Q: The target is DnaJ homolog subfamily C member 18 from Entelegynae, possibly just one domain of it.

Target sequence: MPPHNDSPGSSQFRKRKPTEESTSTSDDVNTESASAYTEEQLKAVEQIRKCKDYYEILGVAKDAGESELRKQYKKLALQFHPDKNKSPGAVEAFKGITIFVFKVFK

Starting minibinder: NEELSLSEKEKKILSALDFFIASQEEAKDIKKEMGSGSYRRYERMVRETLKEILSKEEFKEVVKLYREYLKLLNN

Computed backbone of the complex, before any changes:
């Protein structure tokens, strides 16, 4: 058992997380504030943040032309705009899609 | 890809300009549907994302070229 630090300072021993308490993510997450977002919106955001195949997220073939890429990007950009999708992580999902599409533009 | 004497920097700037133009057209839809605040937030996010990819000088050139493009369209 190497004494990595895995409790490691660098990583914060407390990350072991038996979880001190209020794991903060569970319980009454937004039950009161009237759903600012749906479960479906949140799952879509999480899928984008975890996915490494942005062609699949955009719904285009890997050899799709630039015009098709822009069309699908526009659609996703509007759907994940923070003012339409207020789920946690929507801004990061938007940025990831944007960086990817820019990277494939010639 | 014809070797039209475009350098790699010029290709990068032109691609960013094209992307920026498309993003500004999307911003028009956002402004109509969601208002000026949402429009500004969208624009800010696009600019911040491009700044992560481009140098500051490259980003300024893209914005300058976009303004020239708009002047041509408004005539």
């Amino acid at each position: 058992m190497p004494p990595h630090n895995d409790s490691p300072g660098s990583s914060q021993f407390r990350k072991r997380k038996p979880t001190e308490e209020s794991t903060s993510t569970s319980d009454d997450v937004n039950t009161e504030s009237a759903s600012a977002y749906t479960e479906e919106q949140l799952k879509a955001v999480e899928q984008i943040r975890k996915c490494k195949d942005y062609y699949e997220i955009l719904g285009v073939a890997k050899d799709a032309g630039e015009s098709e890429l822009r069309k699908q990007y526009k659609k996703l950009a509007l759907q994940f705009h923070p003012d339409k999708n207020k789920s946690p992580g929507a801004v990061e999902a938007f940025k990831g899609i944007t960086i990817f599409v820019f990277k494939v533009f010639k | 890809n014809e070797e039209l004497s475009l350098s790699e920097k010029e290709k990068k700037i032109l691609s960013a300009l094209d992307f920026f133009i498309a993003s500004q057209e999307e911003a028009k839809d956002i402004k109509k549907e969601m208002g000026s605040g949402s429009y500004r937030r969208y624009e800010r996010m696009v600019r911040e994302t491009l700044k992560e990819i481009l140098s500051k000088e490259e980003f300024k050139e893209v914005v300058k070229l976009y303004r020239e493009y708009l002047k041509l369209l408004n005539n």

A: All structures and effects of sequence changes here come from a prediction model rather than from measurement.

Q: What does K11D+Y42L do? Binder Lys11 grazes target Lys106, and Tyr42, in the binder's second helix, rests on target Phe94.

A: Predicted binding is reduced, with no reliable pose, so the starting design remains the current lead. Losing the aromatic ring beside Phe94 may matter, though the charge reversal could also contribute.

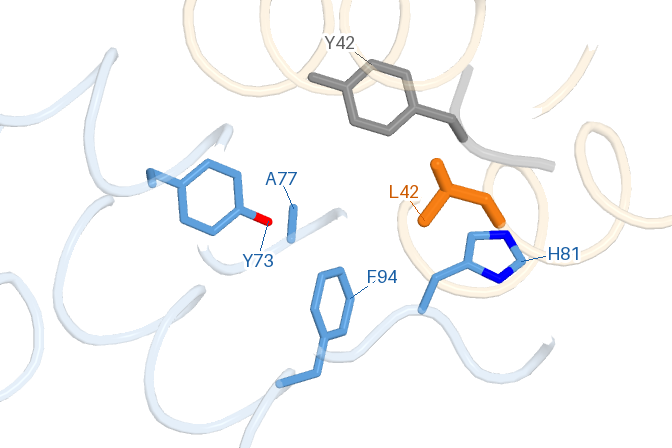
Y42L near target Tyr73, His81 and Phe94, with the old side chain gray, the new one orange and target residues blue. Throughout, dashed lines are the polar contacts of just the one model drawn; the discussion ignores those that don't recur across predictions.

Q: And S15K? Ser15, in the binder's first helix, touches target Lys106 and hydrogen-bonds to its backbone.

A: The modelled interaction gets stronger, making this mutant the current lead. Lys15 hydrogen-bonds to the backbone of target Phe102 and Lys103 and lies against Phe102 and Phe105. Its long chain probably covers the rings while its amine reaches carbonyls at the helix end.

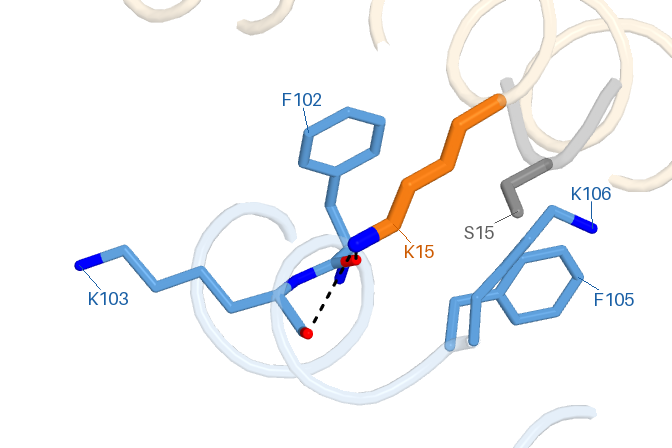
S15K with target Phe102, Lys103, Phe105 and Lys106.

Q: What about K9R+M34L+I53L+L73A? Binder Met34 contacts target His81 and Lys84, and Ile53 contacts target Ile99 and Phe102. Binder Lys9 and Leu73 have no steady partners.

A: Predicted binding is greatly reduced, and no dependable pose emerges. Shortening Leu73 might loosen the binder's own helical bundle, but the mutations cannot be separated here.

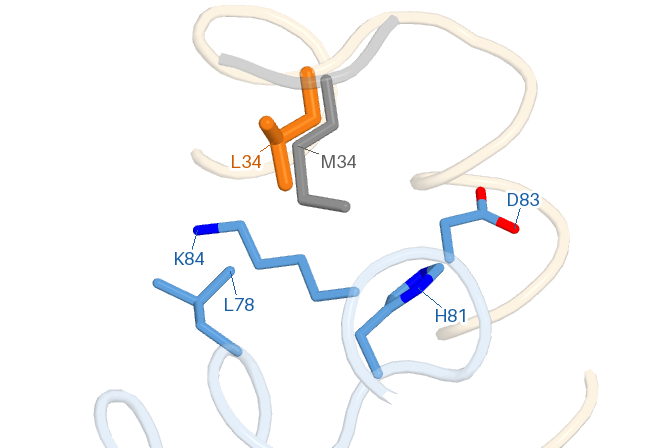
M34L, overlaid on the lead's pose, with target Leu78, His81, Asp83 and Lys84.

Q: How does F19W+Y42V fare? Binder Phe19 nestles among target Tyr73, Thr98, Val101, Phe102 and Phe105, while Tyr42 meets target His81 and Phe94.

A: It is predicted to impair binding severely, leaving the pose uncertain. Tryptophan may overfill the hydrophobic pocket, and valine may leave a gap beside Phe94.

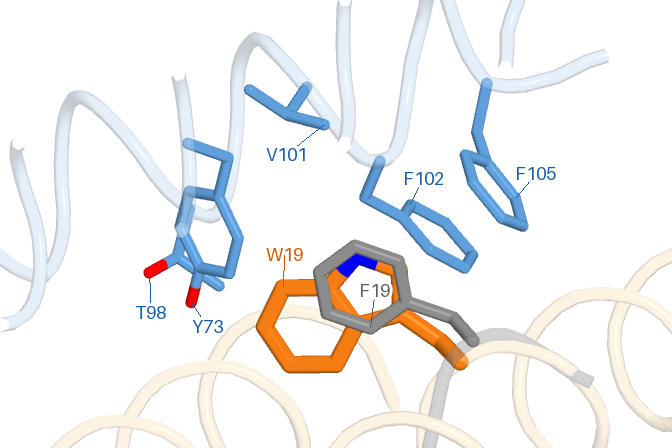
F19W, overlaid on the lead's pose, with target Tyr73, Thr98, Val101, Phe102 and Phe105.

Q: Take D29L+E33F+R41Y+I53Y. Binder Asp29 and Arg41 form salt bridges with target Lys74 and Asp83, respectively. Glu33 brushes target Leu78, and Ile53 sits on target Ile99 and Phe102.

A: The modelled interaction gets much weaker, with no trustworthy placement. Giving up charge pairs while adding bulky rings is a plausible cause.

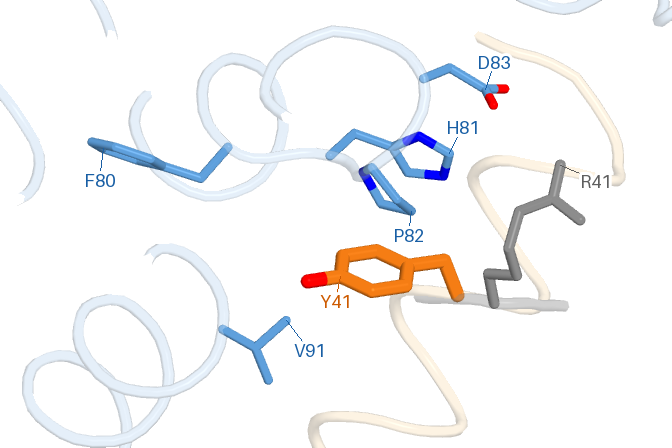
R41Y with target Phe80, His81, Pro82 and Asp83.

Q: What happens with I30V+E52R? Binder Ile30 leans on target Leu78 and His81, and Glu52 pairs with target Lys95.

A: Predicted binding drops sharply, and the model finds no convincing pose. Arginine would turn attraction to Lys95 into repulsion, and the smaller valine may add to the loss.

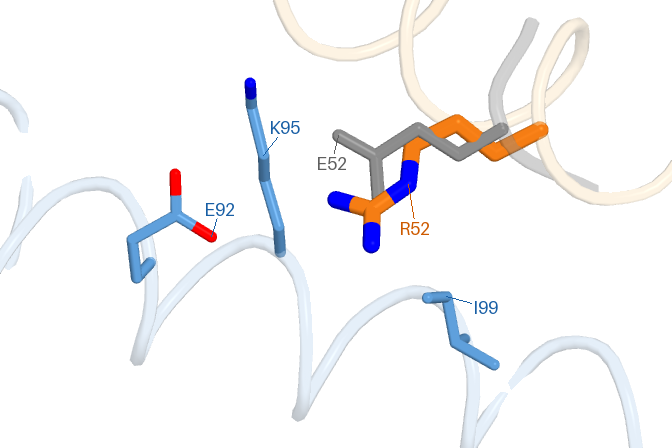
E52R with target Glu92, Lys95 and Ile99.

Q: And M34L alone? Binder Met34 ends the first helix, against target loop residues His81 and Lys84.

A: Predicted binding is reduced. Leucine keeps both partners, while binder Arg41 gains target Pro82 and binder Asp29 stops packing against target Lys74. These small shifts do not clearly explain the result.

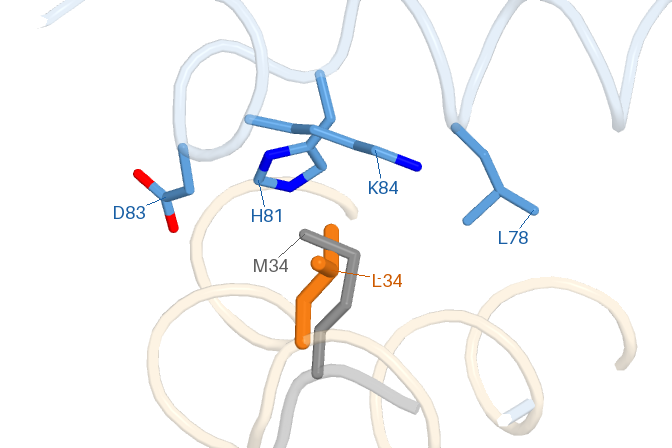
M34L with target Leu78, His81, Asp83 and Lys84.

Q: What does D18N+A22L do? In the first helix, binder Asp18 only skims target Phe105 and Lys106, and Ala22 touches target Arg70.

A: Predicted binding is greatly improved, and this mutant becomes the current lead. Asn18 hydrogen-bonds to target Glu66 and contacts Phe105, while Leu22 spans target Arg70, Tyr73, Lys74 and Phe105. Binder Glu25 gains salt bridges to Arg70 and Lys74 as Asp29 loses its own. Leucine probably fills empty space and asparagine removes a negative charge near Glu66, but their shares are unknown.

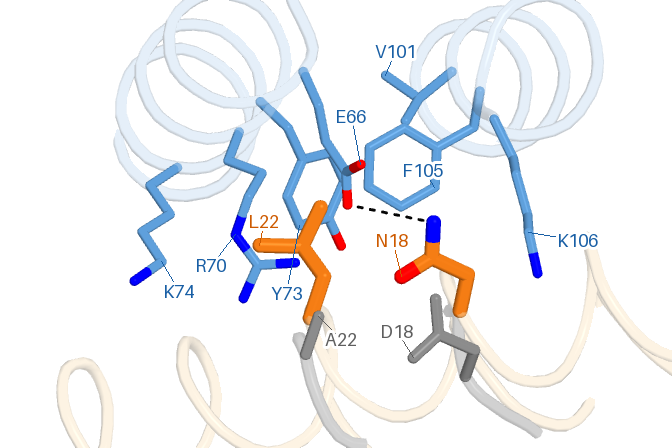
D18N+A22L with target Glu66, Arg70, Tyr73, Lys74 and Phe105.

Q: Consider E25R+D29F+M45H+L54V. Binder Glu25 holds those salt bridges, and Met45 lies on target Pro82, Val91 and Phe94. Asp29 and Leu54 lightly touch target Lys74 and Phe102, respectively.

A: The modelled interaction gets far weaker, without a reliable pose. Arg25 would face positive charges, and polar histidine may suit the greasy patch poorly.

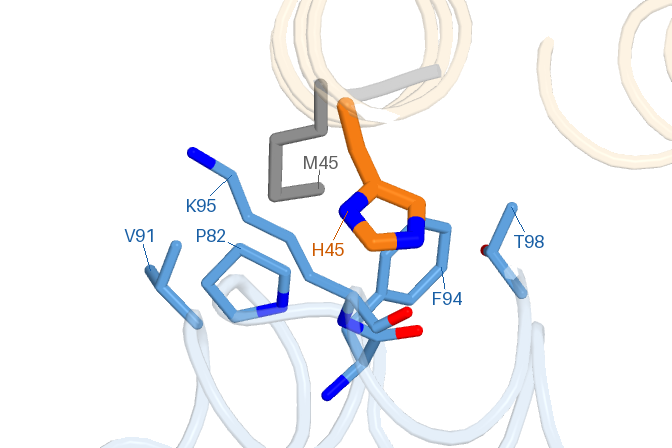
M45H, overlaid on the lead's pose, with target Pro82, Val91 and Phe94.

Q: What about E26V? Binder Glu26, midway along the first helix, rests against target Tyr73 and Lys74.

A: Predicted binding is essentially unchanged, so the current lead stays. Valine keeps both contacts, and binder Ile30 replaces Met34 against target Leu78. The position seems to need packing more than charge.

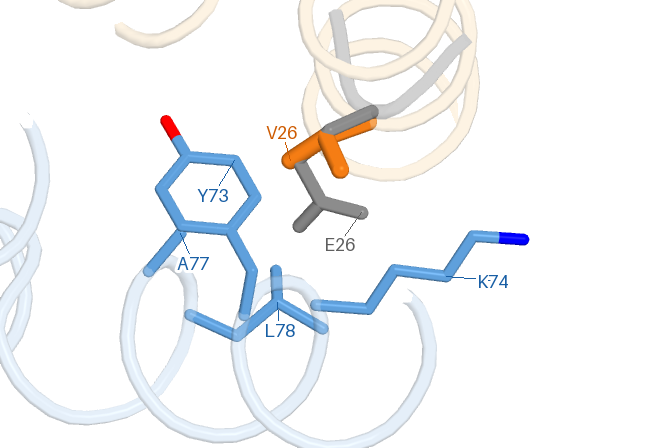
E26V with target Tyr73, Lys74, Ala77 and Leu78.

Q: And E26V+I53L? Besides Glu26, this changes binder Ile53, which covers target Ile99 and Phe102.

A: The modelled interaction stays about the same, and neither mutation is kept. Val26 packs as before, while Leu53 retains only Phe102, suggesting that contact with Ile99 is dispensable here.

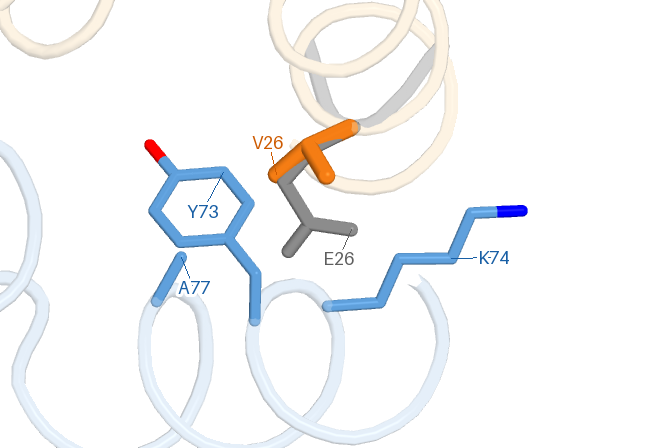
E26V, with the old binder overlaid on the new pose, beside target Tyr73, Lys74 and Ala77.

Q: How about K15Y+G37Q? Binder Lys15 lies on target Phe102 and Phe105 and bonds to the Lys103 backbone. Gly37 just reaches target Asp83.

A: It is predicted to impair binding heavily, and the pose becomes uncertain. Tyrosine probably cannot reproduce lysine's backbone bond, and glutamine may crowd the start of the binder's second helix.

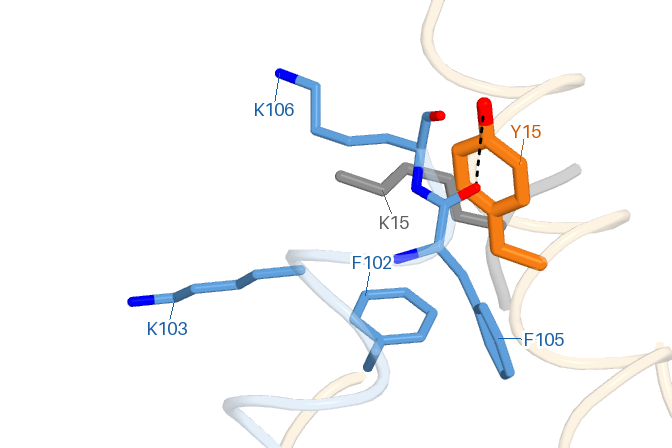
K15Y with target Phe102, Lys103, Phe105 and Lys106.

Q: What does T49W do? Binder Thr49, in the second helix, touches target Lys95, Thr98 and Ile99.

A: Predicted binding is strongly reduced. Tryptophan trades Ile99 for target Phe94, while binder Met34, Met45 and Val46 lose target Leu78, Val91 and Phe94, respectively. The large ring may displace its neighbours in this particular sequence.

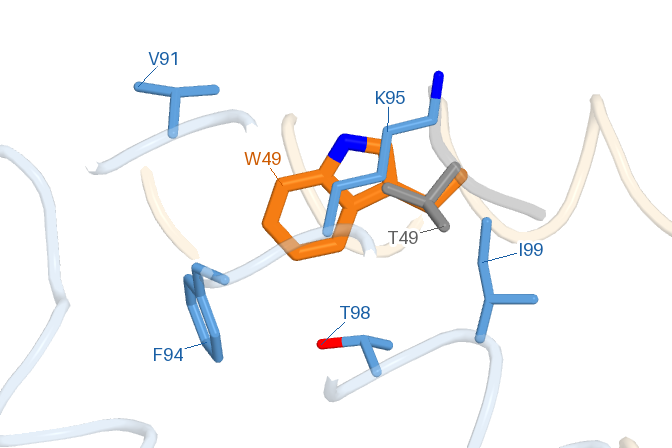
T49W with target Val91, Phe94, Lys95, Thr98 and Ile99.

Q: And E26V+M34L+T49W+N75Q? Binder Glu26 and Thr49 sit as before, Met34 meets target Leu78, His81, Asp83 and Lys84, and terminal Asn75 has no steady partner.

A: The modelled interaction gets stronger, and the current lead takes all four mutations. Val26 keeps its partners, Leu34 keeps all but Asp83, and Trp49 again meets Phe94, Lys95 and Thr98. Binder Glu25, Glu33 and Ser38 add packing on target Lys74, Leu78 and Asp83, respectively. The contacts do not explain the reversal, but M34L and T49W each impaired predicted binding alone, so context apparently matters.

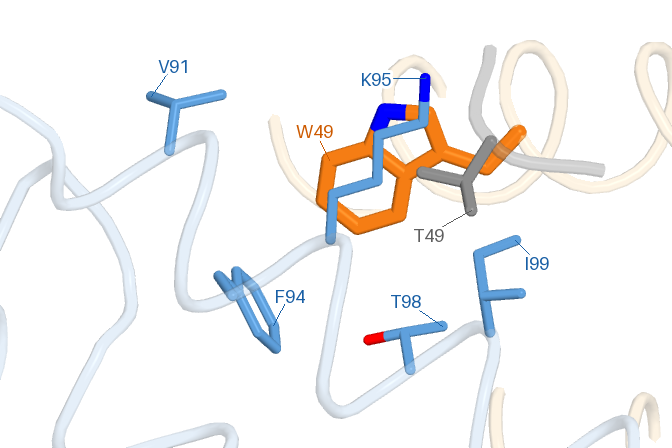
T49W in the combined mutant, with target Phe94, Lys95, Thr98 and Ile99.

Q: What about F19Y+E25Q+R41K+E52N? Binder Phe19 fills its pocket. Glu25 pairs with target Arg70 and Lys74, Arg41 with target Asp83, and Glu52 with target Lys95.

A: Predicted binding is much reduced. Tyr19 retains only target Val101 and Phe102, Gln25 hydrogen-bonds to Arg70, and Asn52 loses contact, although Lys41 preserves its salt bridge. A poorly accommodated hydroxyl and the missing negative charges could both contribute.

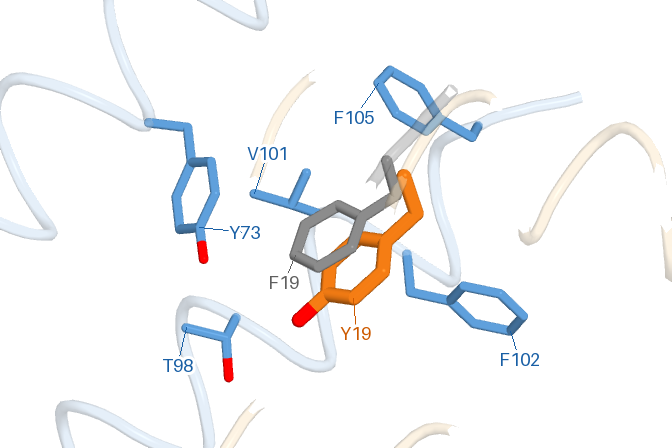
F19Y with target Tyr73, Thr98, Val101, Phe102 and Phe105.

Q: Take N18Q+F19N+L34T+W49S. Binder Asn18 bonds to target Glu66 and Arg70, and Phe19 occupies the pocket. Leu34 covers target Leu78, His81 and Lys84, and Trp49 covers target Phe94, Lys95 and Thr98.

A: The modelled interaction weakens drastically, with no credible pose. Smaller polar residues at 19, 34 and 49 probably strip away too much hydrophobic surface.

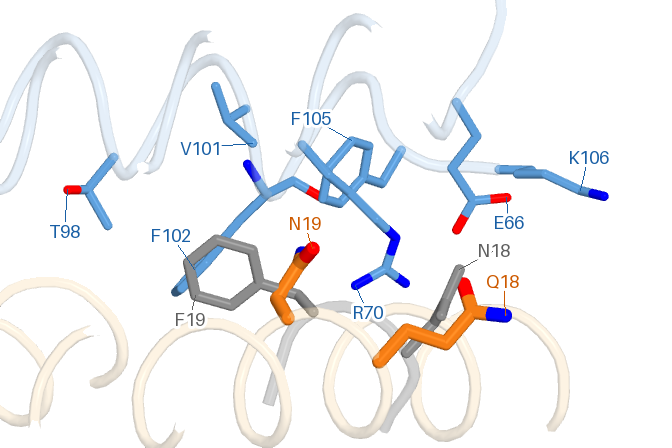
N18Q+F19N with target Glu66, Arg70, Val101, Phe102 and Phe105.

Q: And L34V, changing the binder leucine against target Leu78, His81 and Lys84?

A: Predicted binding hardly moves, and the current lead keeps leucine. Valine reaches only Lys84, but binder Asp29 picks up Leu78, perhaps compensating.

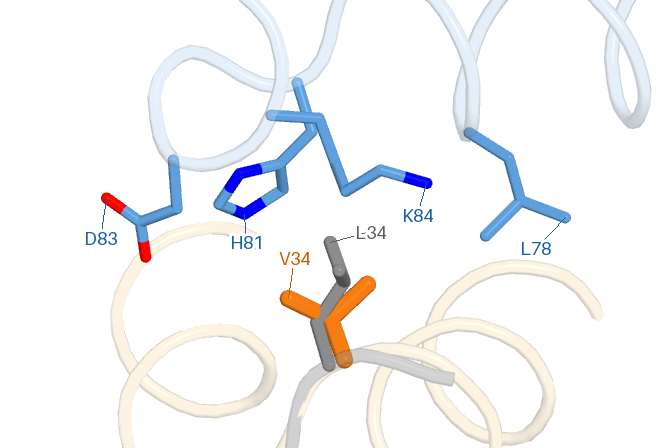
L34V with target Leu78, His81, Asp83 and Lys84.

Q: How does A16P+Y42V fare? Binder Ala16 touches target Phe102, while Tyr42 hydrogen-bonds to target Tyr73 and rests on Phe94.

A: It is predicted to impair binding greatly. Pro16 still meets Phe102 and Val42 still meets Phe94, but the Tyr73 bond disappears, as do binder Asn18's hydrogen bonds. Proline may distort the first helix, and valine cannot replace tyrosine's reach.

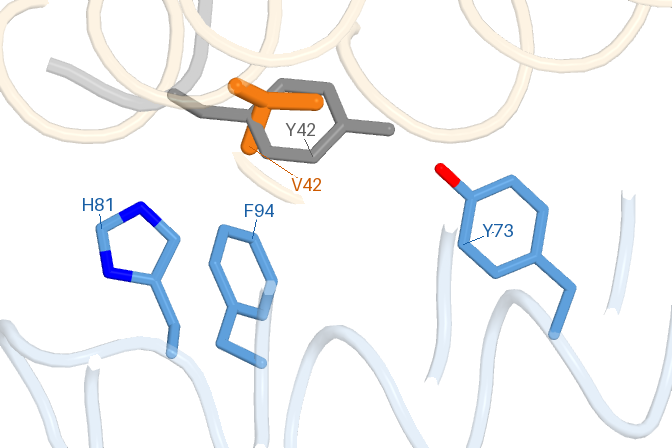
Y42V with target Tyr73, His81 and Phe94.

Q: What about L22F+I30V+R41T+Y42F? Binder Leu22 spans target Arg70, Tyr73, Lys74 and Phe105, and Ile30 touches target His81. Arg41 pairs with target Asp83, and Tyr42 bonds to target Tyr73.

A: Predicted binding is reduced. Phe22 spreads onto target Glu66, Leu69 and Val101 but leaves Lys74, Val30 shifts to target Leu78, and Phe42 packs against target Tyr73, Ala77 and Phe94. The extra packing may not repay the lost Asp83 salt bridge, Tyr73 hydrogen bond and binder Lys15's bond to target Lys103.

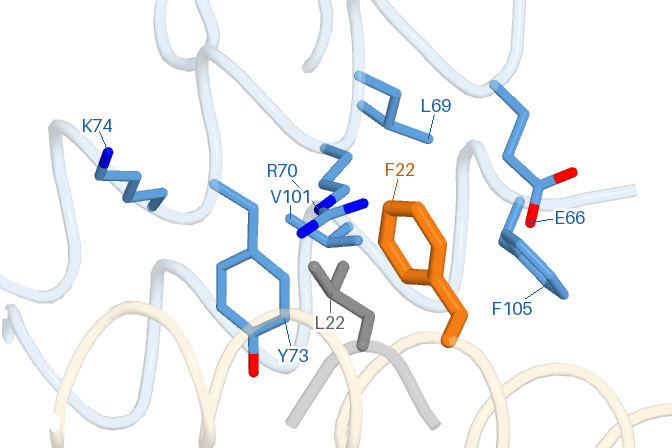
L22F with target Glu66, Leu69, Arg70, Tyr73, Val101 and Phe105.

Q: Which design comes out best overall?

A: The one carrying S15K+D18N+A22L+E26V+M34L+T49W+N75Q. Its interface is modelled with confidence, and its predicted binding is greatly improved over the start.

Final sequence: NEELSLSEKEKKILKALNFFILSQEVAKDIKKELGSGSYRRYERMVREWLKEILSKEEFKEVVKLYREYLKLLNQ

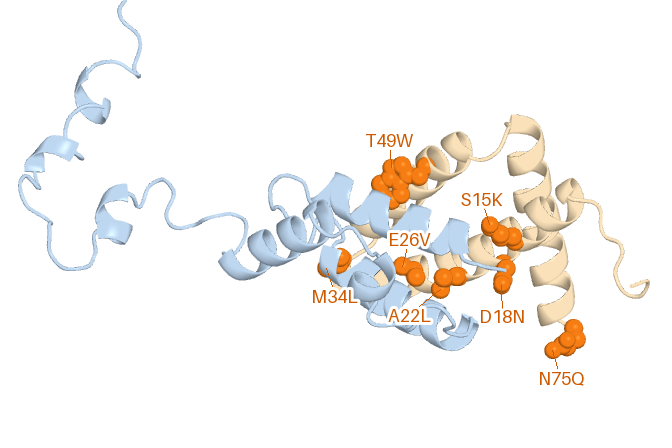
The final complex, with the target pale blue, the binder pale orange and side chains that differ from the start as orange spheres.

Q: What does this target want from a binder?

A: The predictions favor hydrophobic packing bordered by matched polar groups. On the binder's first helix, that means Phe19 in the pocket around target Tyr73, Phe102 and Phe105, with leucine beside it at 22. Lys15 reaches the target backbone, neutral Asn18 faces target Glu66, and acidic Glu25 meets target Arg70 and Lys74.

On the second helix, they favor Tyr42 and Met45 against target Phe94, Arg41 opposite target Asp83, Glu52 opposite target Lys95, and an aliphatic residue at 53 on target Phe102. Binder positions 26 and 34 tolerate valine, while tryptophan at 49 is favored only with its accompanying mutations.

The predictions argue against replacing Phe19 or Tyr42, removing or reversing the charges at 25 and 52, and putting proline in the first helix. Those warnings come from combined mutants, so each individual effect remains an inference.